# Designing a nanobody against a nonstructural protein

The target is a nonstructural protein, or possibly one domain of it.

Target sequence: MIYNVYAIDDLKTTYLSPALAPSHAAAIRDFKLAYAQPGTPLHECPEDFRLVLLGTYDNSNGKLSACELEVIFDGKNLNAGEDAR

The binder is a 125-residue nanobody (VHH), which starts without a reliably modelled pose.

Starting sequence: QVQLVESGGGLVQAGGSLRLSCAASGRTSSIYAMGWFRQAPGKEREFVAAIRWSSGTTYYADSVKGRFTISRDNAKNTVYLQMNSLKPEDTAVYYCAASTIIGFFNPDEEMYQYWGQGTQVTVSS

In silico complex, binder last:
Amino acid sequence: MIYNVYAIDDLKTTYLSPALAPSHAAAIRDFKLAYAQPGTPLHECPEDFRLVLLGTYDNSNGKLSACELEVIFDGKNLNAGEDAR
Amino acid sequence: QVQLVESGGGLVQAGGSLRLSCAASGRTSSIYAMGWFRQAPGKEREFVAAIRWSSGTTYYADSVKGRFTISRDNAKNTVYLQMNSLKPEDTAVYYCAASTIIGFFNPDEEMYQYWGQGTQVTVSS
């Protein structure tokens, strides 16, 4: 199966460890779930973080393919006027 | 490479409790997360709960929050699903699943490569 490869970019330090997701929608949902956890840097300073697409990974053959980096979701937009957190 | 064996299913009255177990064997050092899914007759399989193997971080479907608890025993390569306050709508085949894919959170079926054969849970009114 082909997965997208993402990393959270901490603008104050470095890109964090990469992780796989089956879609941008799944990765964005997971980024928002991580934001909802109090006491983390992402929760306290969401404007320092961005969800970035790095490429794809096919786990059937081990093929990793890089893409031009793309910001999928900017942490400054995690401050939702829609939901209380 | 990873084999999963569920146990603990059965018939229980509404309001009762059951504890499901899932023992993993084989190349268990590759497991990143384990989870539970369920499928009622005529319905799509749905996520119930998952736990990250090393950190113990857990997450639950909204329909089971506060009633179900996932836990692990790393020494036994086993995960448990404690199901309390059971309702007739919890009636389903429960599947254990294991993921070797490093994700953020693992509620999606596509993140799981290994599946048990399922254990039936029936909640009577």
């Amino acid at each position: 199966m082909i997965y997208n490869v993402y990393a959270i970019d901490d603008l104050k330090t470095t890109y964090l460890s990469p992780a796989l997701a089956p879609s941008h929608a799944a990765a964005i949902r997971d980024f928002k779930l991580a934001y909802a956890q109090p006491g983390t840097p992402l929760h306290e300073c969401p404007e320092d973080f961005r969800l970035v697409l790095l490429g794809t990974y096919d786990n059937s053959n081990g093929k990793l393919s890089a893409c031009e980096l793309e910001v999928i979701f900017d942490g400054k937009n995690l401050n939702a006027g829609e939901d209380a957190r | 490479q990873v084999q999963l064996v569920e146990s603990g299913g059965g018939l229980v009255q509404a309001g009762g409790s059951l504890r499901l177990s899932c023992a993993a064997s084989g190349r268990t050092s590759s497991i990143y997360a384990m989870g539970w899914f369920r499928q009622a007759p005529g319905k799509e399989r749905e996520f119930v709960a998952a736990i990250r193997w090393s950190s113990g971080t857990t997450y639950y479907a909204d329909s089971v929050k506060g009633r179900f608890t996932i836990s692990r025993d790393n020494a036994k390569n086993t995960v448990y699903l404690q199901m309390n306050s059971l309702k007739p709508e919890d009636t389903a085949v429960y599947y254990c699943a294991a993921s070797t894919i490093i994700g953020f959170f693992n509620p999606d079926e596509e993140m799981y490569q290994y599946w048990g054969q399922g254990t039936q849970v029936t909640v009577s009114s």

The site on the target spans strands (Tyr3, Tyr6 to Ile8, Ala19 to Ala21, Leu51), a helical surface (Ala26, Ala27, Arg29, Asp30, Leu33, Ala34) and loops (Met1, Ser17, Pro18, Pro22, Asn59).

Every structure and outcome here is computed, and none has been measured. Residues are numbered sequentially along each chain, without an antibody numbering scheme. Each variant is built on and compared with the reference, the best design so far. The swaps lie in the binder's CDR3 loop.

## 1. What does p.Gln113Asn do?

Predicted binding is reduced. The swap keeps the amide near the end of CDR3 but shortens its reach by a carbon. Neither design has a dependable pose, so contacts cannot explain the decline.

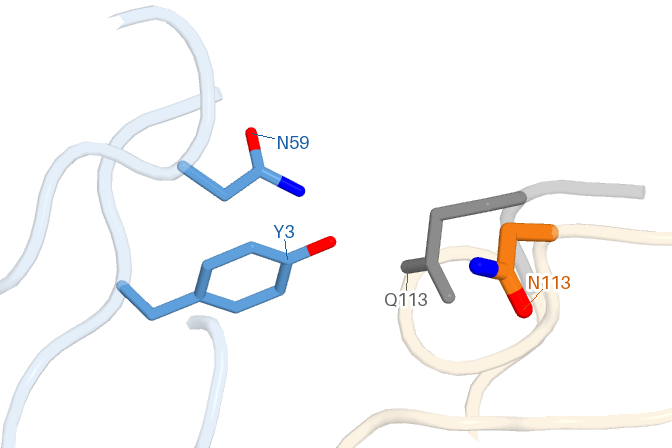
The p.Gln113Asn swap with target Tyr3 and Asn59, showing the old side chain in gray, the new one in orange and target residues in blue. In every panel, a dashed line is a polar contact in that particular model; a bond that most other predictions lack is treated as absent in the text.

## 2. How does p.Gln113Gly fare?

It is predicted to be deleterious. Glycine removes the side chain and loosens the backbone, but the pose remains uncertain and the cause unclear. The reference keeps Gln113.

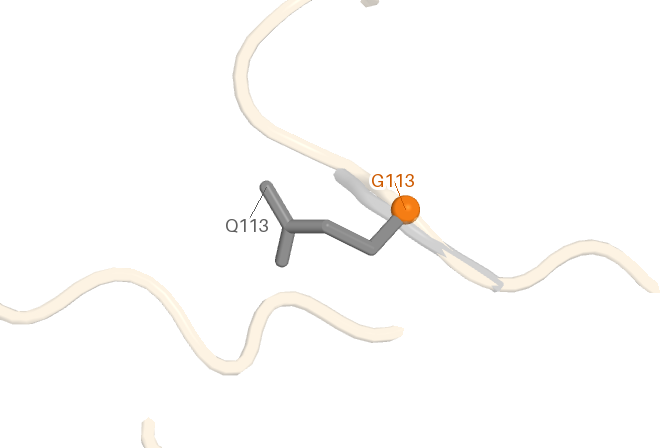
The p.Gln113Gly swap, with the old binder laid onto the new pose and no target residue close enough to draw.

## 3. What follows from p.Gly103Asn?

Predicted binding is reduced. Asparagine adds bulk mid-loop and restricts the backbone more than glycine does. Either might matter, though there is no trustworthy pose in which to check.

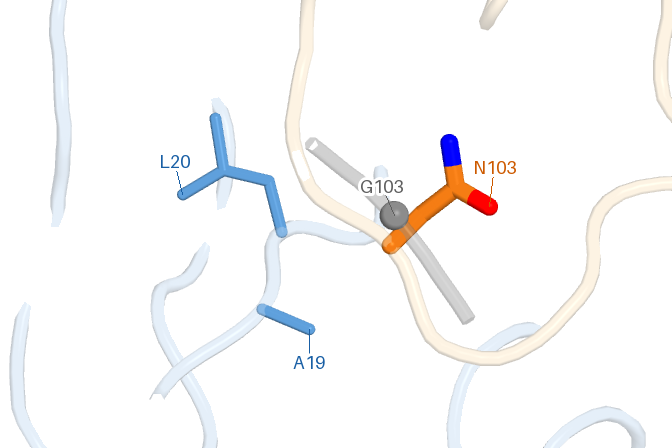
The p.Gly103Asn swap with target Ala19 and Leu20.

## 4. What is the effect of p.Phe104Trp?

Predicted binding is greatly improved, and this variant becomes the reference. With Phe104 the binder had no clear placement. Now it has one, with Trp104 lying against target Tyr6, Ala7, Ile8, Ala19, Asp30 and Leu51. The larger indole ring probably fills this mostly nonpolar patch between strands and helix well enough to anchor the loop.

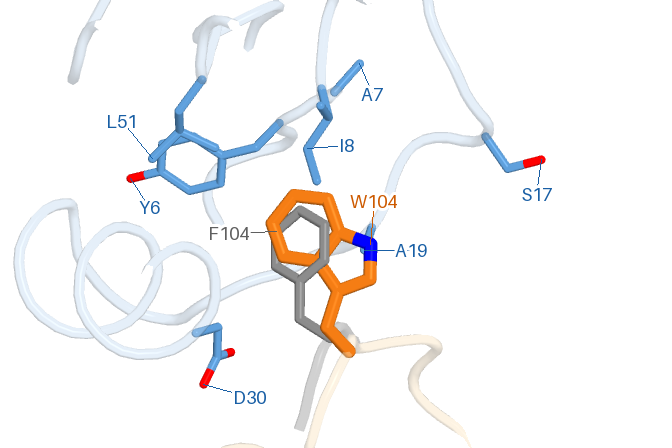
The p.Phe104Trp swap with target Tyr6, Ala7, Ile8, Ser17, Ala19, Asp30 and Leu51.

## 5. What comes of p.Pro107Thr + p.Glu110Asp?

The pair is predicted to be neutral and is not kept. Pro107 rested against target Arg29, whereas Thr107 hydrogen-bonds to it, and binder Asp108 loses its salt bridge to that arginine. Like the glutamate, Asp110 touches target Met1 and Pro22 and makes a backbone hydrogen bond to Tyr3. One polar contact with Arg29 may be standing in for another.

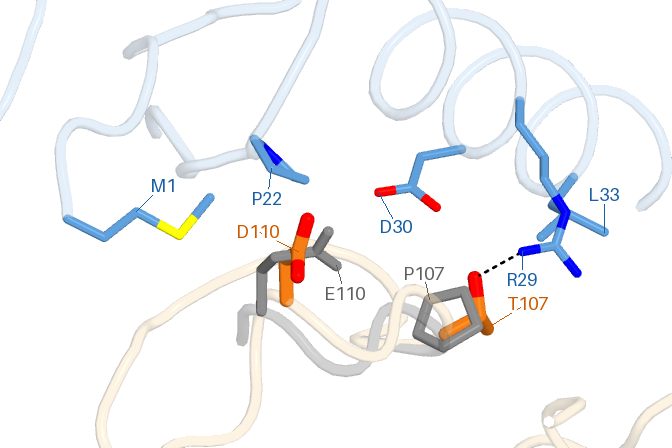
The p.Pro107Thr + p.Glu110Asp swaps with target Met1, Pro22, Arg29, Asp30 and Leu33.

## 6. What happens with p.Phe105Leu?

Predicted binding is sharply reduced. Phe105 covers Asp30, Leu33 and Ala34 on the target helix, and with leucine the binder can no longer be placed reliably. Both side chains are hydrophobic, so the ring's size and flat face probably matter.

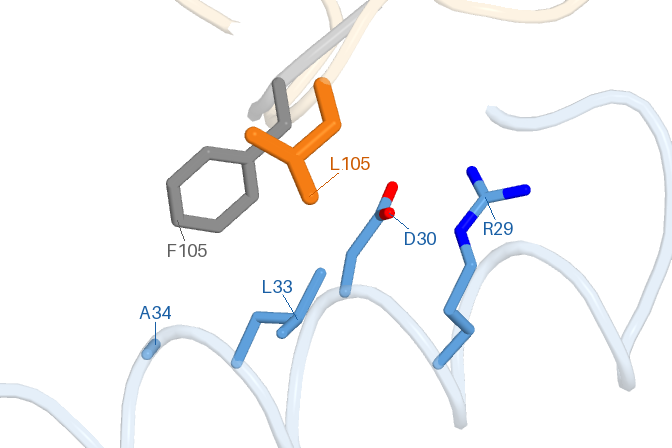
The p.Phe105Leu swap with target Arg29, Asp30, Leu33 and Ala34.

## 7. How does p.Pro107Val + p.Asp108Asn compare?

Predicted binding is essentially unchanged, so the reference stands. Where Pro107 leaned on target Arg29, Val107 only grazes Arg29, Asp30 and Leu33. Asp108 sat against target Pro22 and formed a salt bridge with Arg29, while lying near the like charge of Asp30. Uncharged Asn108 just brushes Pro22, Ala26 and Arg29. Losing an attraction and a repulsion together may roughly balance out.

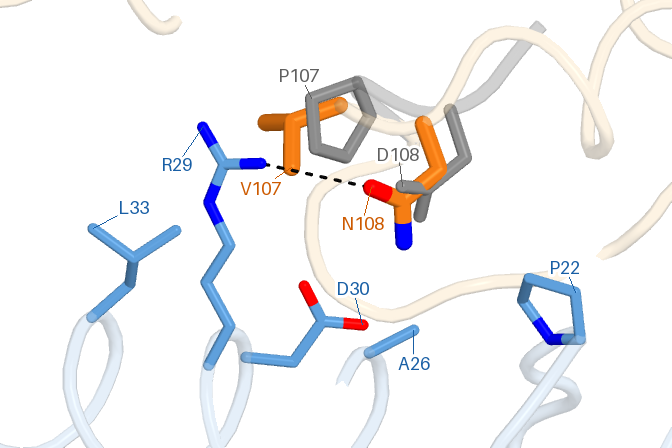
The p.Pro107Val + p.Asp108Asn swaps with target Pro22, Ala26, Arg29, Asp30 and Leu33.

## 8. What does p.Ile102Arg do?

The swap is predicted to be beneficial, and Arg102 joins Trp104 in the reference. Both isoleucine and arginine make a main-chain hydrogen bond with the backbone of target Leu20, so the contacts do not account for the gain. A charged side chain may simply suit this spot better if it faces water.

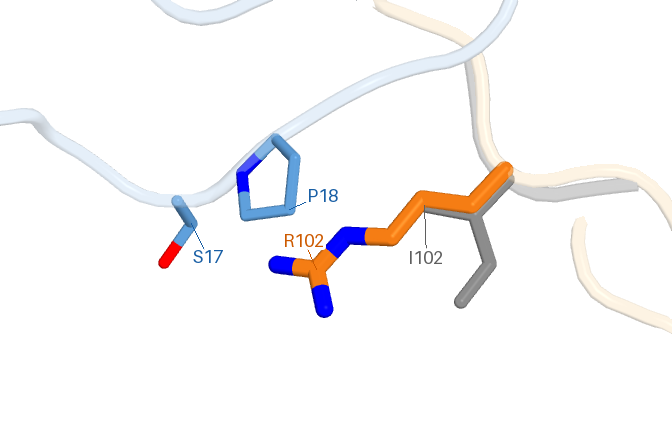
The p.Ile102Arg swap with target Ser17 and Pro18.

## 9. What about p.Glu110Asp alone?

It is predicted to be strongly deleterious. Glu110 lay against target Met1 and Pro22, with a backbone hydrogen bond to Tyr3, but the shorter aspartate leaves the pose uncertain. Variant 5 tolerated this same swap alongside Thr107 and Ile102, so its cost appears to depend on the rest of the loop.

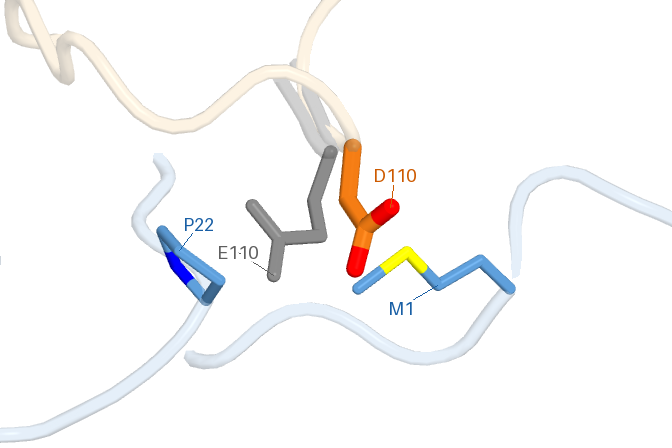
The p.Glu110Asp swap with target Met1 and Pro22, the variant laid onto the earlier design's pose.

## 10. How does p.Ile101His + p.Trp104Tyr fare?

Predicted binding is greatly reduced. Ile101 contacted target Tyr3, Leu20 and Asn59, while Trp104 filled the patch around Ile8 and Ala19. The variant has no convincing pose. Histidine is more polar than isoleucine and tyrosine smaller than tryptophan, so either swap could disturb nonpolar packing.

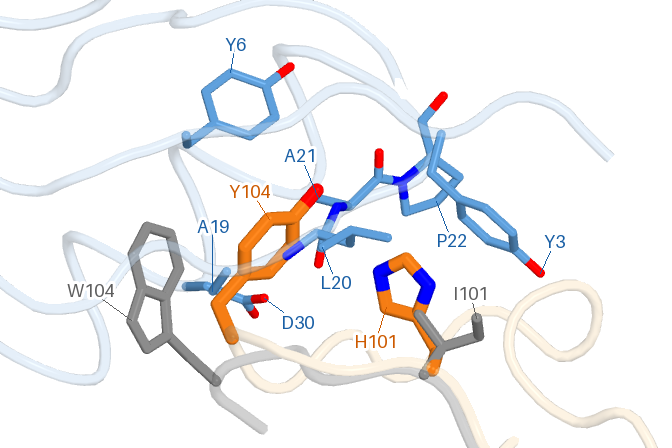
The p.Ile101His + p.Trp104Tyr swaps with target Tyr3, Tyr6, Ala19, Leu20, Ala21, Pro22 and Asp30, the variant laid onto the earlier design's pose.

## 11. What follows from p.Ile101Val + p.Pro107Leu?

Predicted binding is much improved, and both swaps enter the reference. Val101 keeps isoleucine's contacts with target Tyr3 and Leu20 but no longer reaches Asn59. Leu107 rests on target Arg29, as proline did, and binder Tyr59 loses touch with target Leu33.

These contacts offer no obvious reason for the gain. Valine may fit more comfortably, or replacing proline may let the loop relax, but neither swap is tested alone.

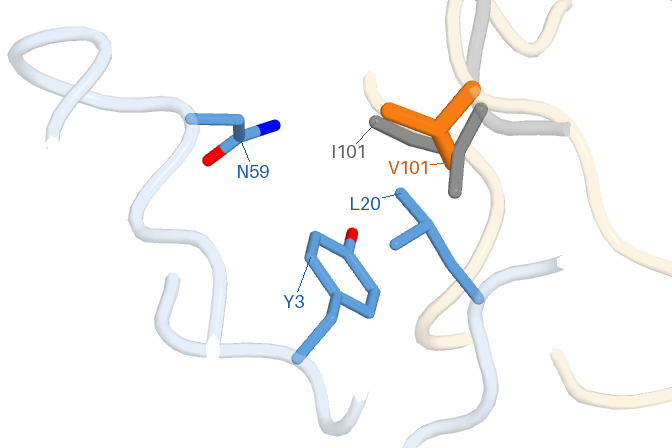
The p.Ile101Val swap with target Tyr3, Leu20 and Asn59.

## 12. What is the effect of p.Phe105Tyr?

Predicted binding is about unchanged, and Phe105 stays. Tyrosine keeps the packing against target Asp30 and Leu33, trades packing on Ala34 for a hydrogen bond to its backbone, and also hydrogen-bonds to target Gln37. The new bonds may only repay the cost of taking a hydroxyl out of water, leaving the shared ring to do the work.

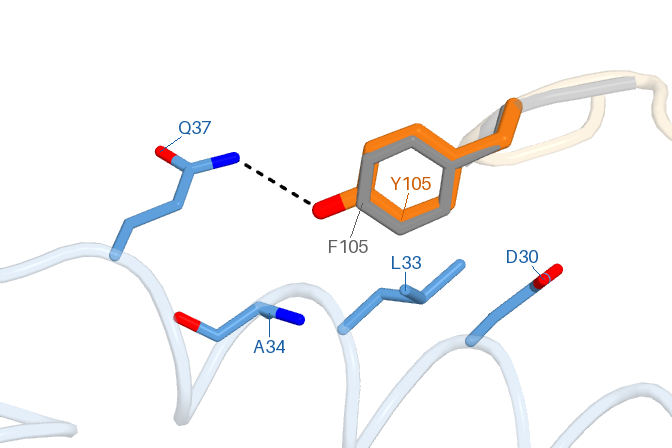
The p.Phe105Tyr swap with target Asp30, Leu33, Ala34 and Gln37.

## 13. What does p.Phe105Leu do in this reference?

It is predicted to be deleterious, though less severely than in variant 6. The pose survives, with Leu105 touching target Asp30 and Leu33 but missing Ala34, which phenylalanine reached. Binder Asp108 is no longer close to the like charge of Asp30, yet any relief seems too small to offset the missing ring.

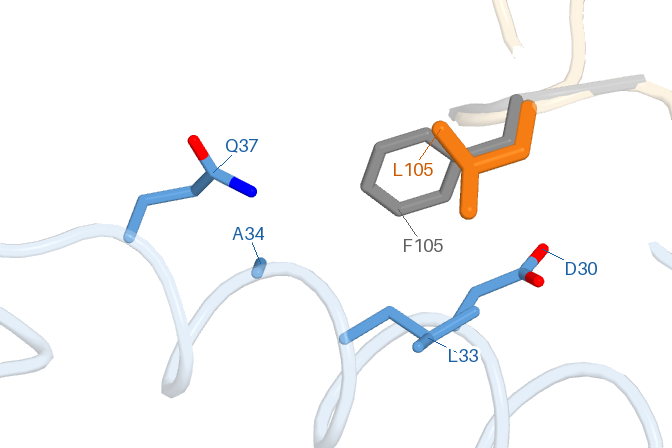
The p.Phe105Leu swap with target Asp30, Leu33, Ala34 and Gln37.

## 14. What comes of p.Glu110Ser?

Predicted binding is reduced. Serine retains the contact with target Met1 and the backbone hydrogen bond to Tyr3, but loses Pro22, which binder Met111 now touches. Binder Asp108 again sits farther from target Asp30. Glutamate's length may help seat this end of the loop, although variant 5 shows that a shorter residue can sometimes serve.

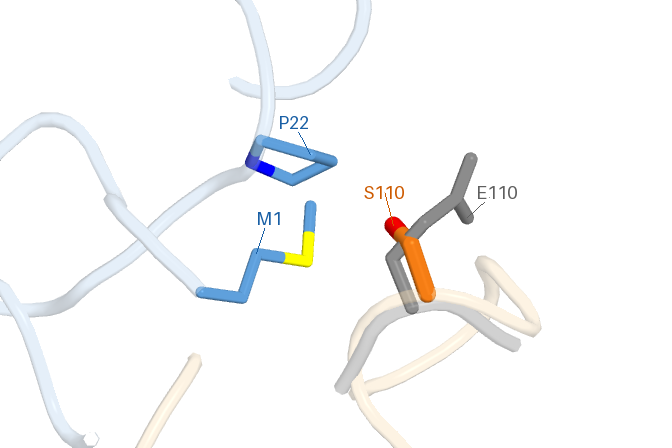
The p.Glu110Ser swap with target Met1 and Pro22.

## 15. How does p.Trp104Tyr + p.Glu110Ser compare?

The pair is predicted to be highly deleterious. Tyr104 still touches target Ile8, Ala19 and Asp30 and adds a hydrogen bond to the Ile8 backbone, but gives up Tyr6, Ala7 and Leu51. Ser110 again keeps Met1 and Tyr3 while losing Pro22, and binder Asp108 is no longer near Asp30.

Serine alone cost less, which points to tyrosine for the extra drop. A hydrogen bond seems a poor substitute for the indole's broad coverage.

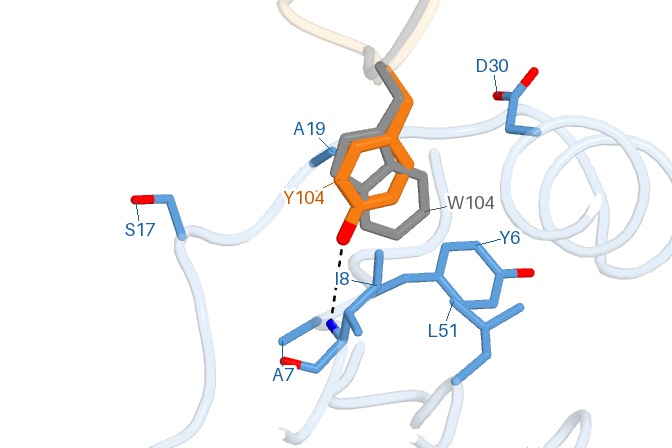
The p.Trp104Tyr swap with target Tyr6, Ala7, Ile8, Ser17, Ala19, Asp30 and Leu51.

## 16. What happens with p.Leu107Ile?

The swap is predicted to be neutral, so Leu107 remains. Isoleucine lies against target Arg29 just as leucine does, and binder Tyr59 regains its contact with target Leu33. Neither that contact nor the side chain's branching appears to matter much.

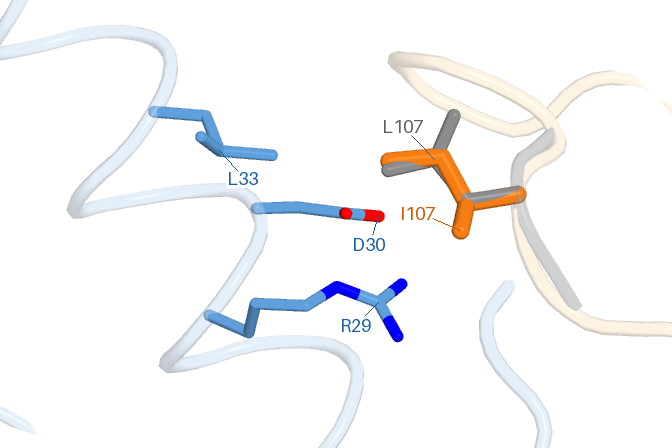
The p.Leu107Ile swap with target Arg29, Asp30 and Leu33.

## 17. What follows from p.Gly103Ser + p.Leu107Tyr?

Predicted binding is markedly reduced. Ser103, like glycine, only skims target Ala19 and Leu20, while Tyr107 contacts target Leu33 in place of Arg29. Binder Arg102 gains a hydrogen bond to the backbone of target Pro18, and binder Met111 now meets target Ala21 and Pro22.

The added contacts may reflect a loop pushed into a less favorable shape. Losing glycine's flexibility or adding tyrosine's bulk could each be responsible.

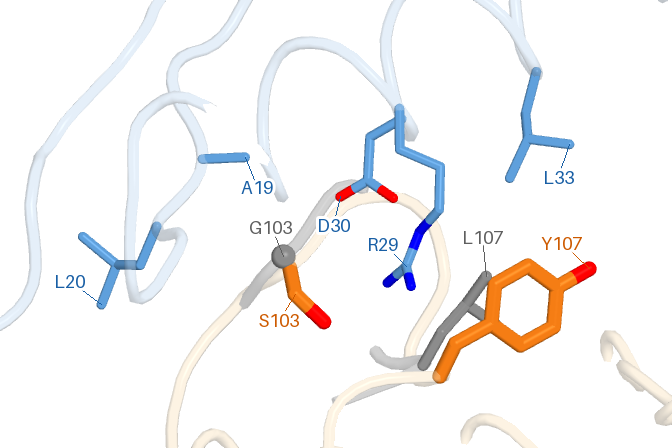
The p.Gly103Ser + p.Leu107Tyr swaps with target Ala19, Leu20, Arg29, Asp30 and Leu33.

## 18. What does p.Asp108Arg do?

It is predicted to be deleterious. Arg108 keeps the contact with target Pro22, but the salt bridge to Arg29 disappears, along with the like-charge pairing with Asp30. Binder Leu107 also loses hold of Arg29. Variants 5 and 7 lacked the bridge at no net cost, so the likelier problem is a bulky positive side chain near the target's arginine.

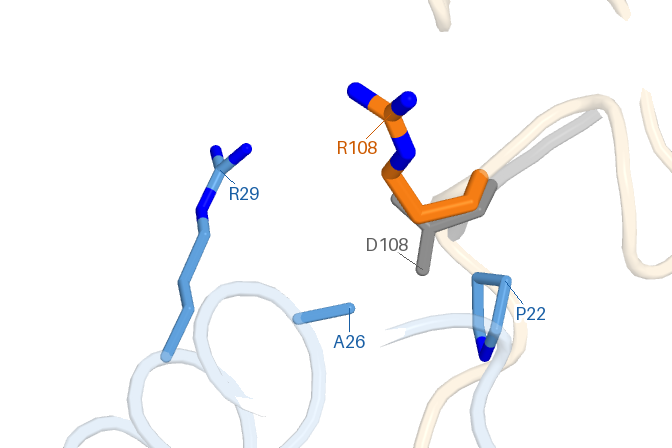
The p.Asp108Arg swap with target Pro22, Ala26 and Arg29.

## The resulting design

The best design is variant 11, carrying p.Ile101Val + p.Ile102Arg + p.Phe104Trp + p.Pro107Leu. Its predicted binding is greatly improved over the start, and its interface is modelled with confidence.

Final sequence: QVQLVESGGGLVQAGGSLRLSCAASGRTSSIYAMGWFRQAPGKEREFVAAIRWSSGTTYYADSVKGRFTISRDNAKNTVYLQMNSLKPEDTAVYYCAASTVRGWFNLDEEMYQYWGQGTQVTVSS

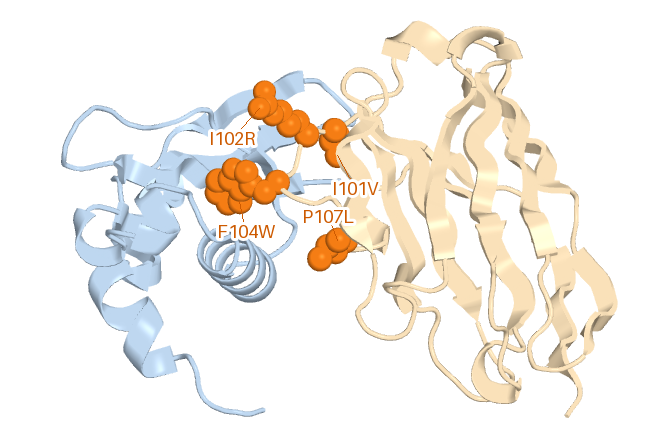
The whole final complex, with the target in pale blue, the binder in pale orange and the side chains that differ from the start as orange spheres.

## What this target wants from a binder

The predictions favor a CDR3 anchored by aromatic rings. Binder position 104 calls for tryptophan, spanning the patch from target Tyr6 and Ile8 to Asp30 and Leu51. Position 105 takes phenylalanine or tyrosine against the target helix.

Along the target strands, they favor a compact hydrophobic residue such as Val101 against Tyr3 and Leu20, and arginine over isoleucine at 102, whose backbone pairs with Leu20. Binder Met111 also rests on Tyr3 and Leu20, and binder Gln113 hydrogen-bonds to Tyr3, which may explain why shortening it fares poorly. Beside target Arg29, leucine or isoleucine suits position 107 and aspartate suits 108, though its salt bridge appears dispensable. Glutamate is the safest choice at 110, against target Met1 and Pro22.

The predictions argue against a smaller ring at 104, leucine at 105, arginine at 108 and shorter side chains at 110 or 113. Gly103 is best left alone, while His101 and Tyr107 are suspect but appear only in paired swaps. Extra hydrogen bonds are not worth pursuing at the expense of aromatic packing.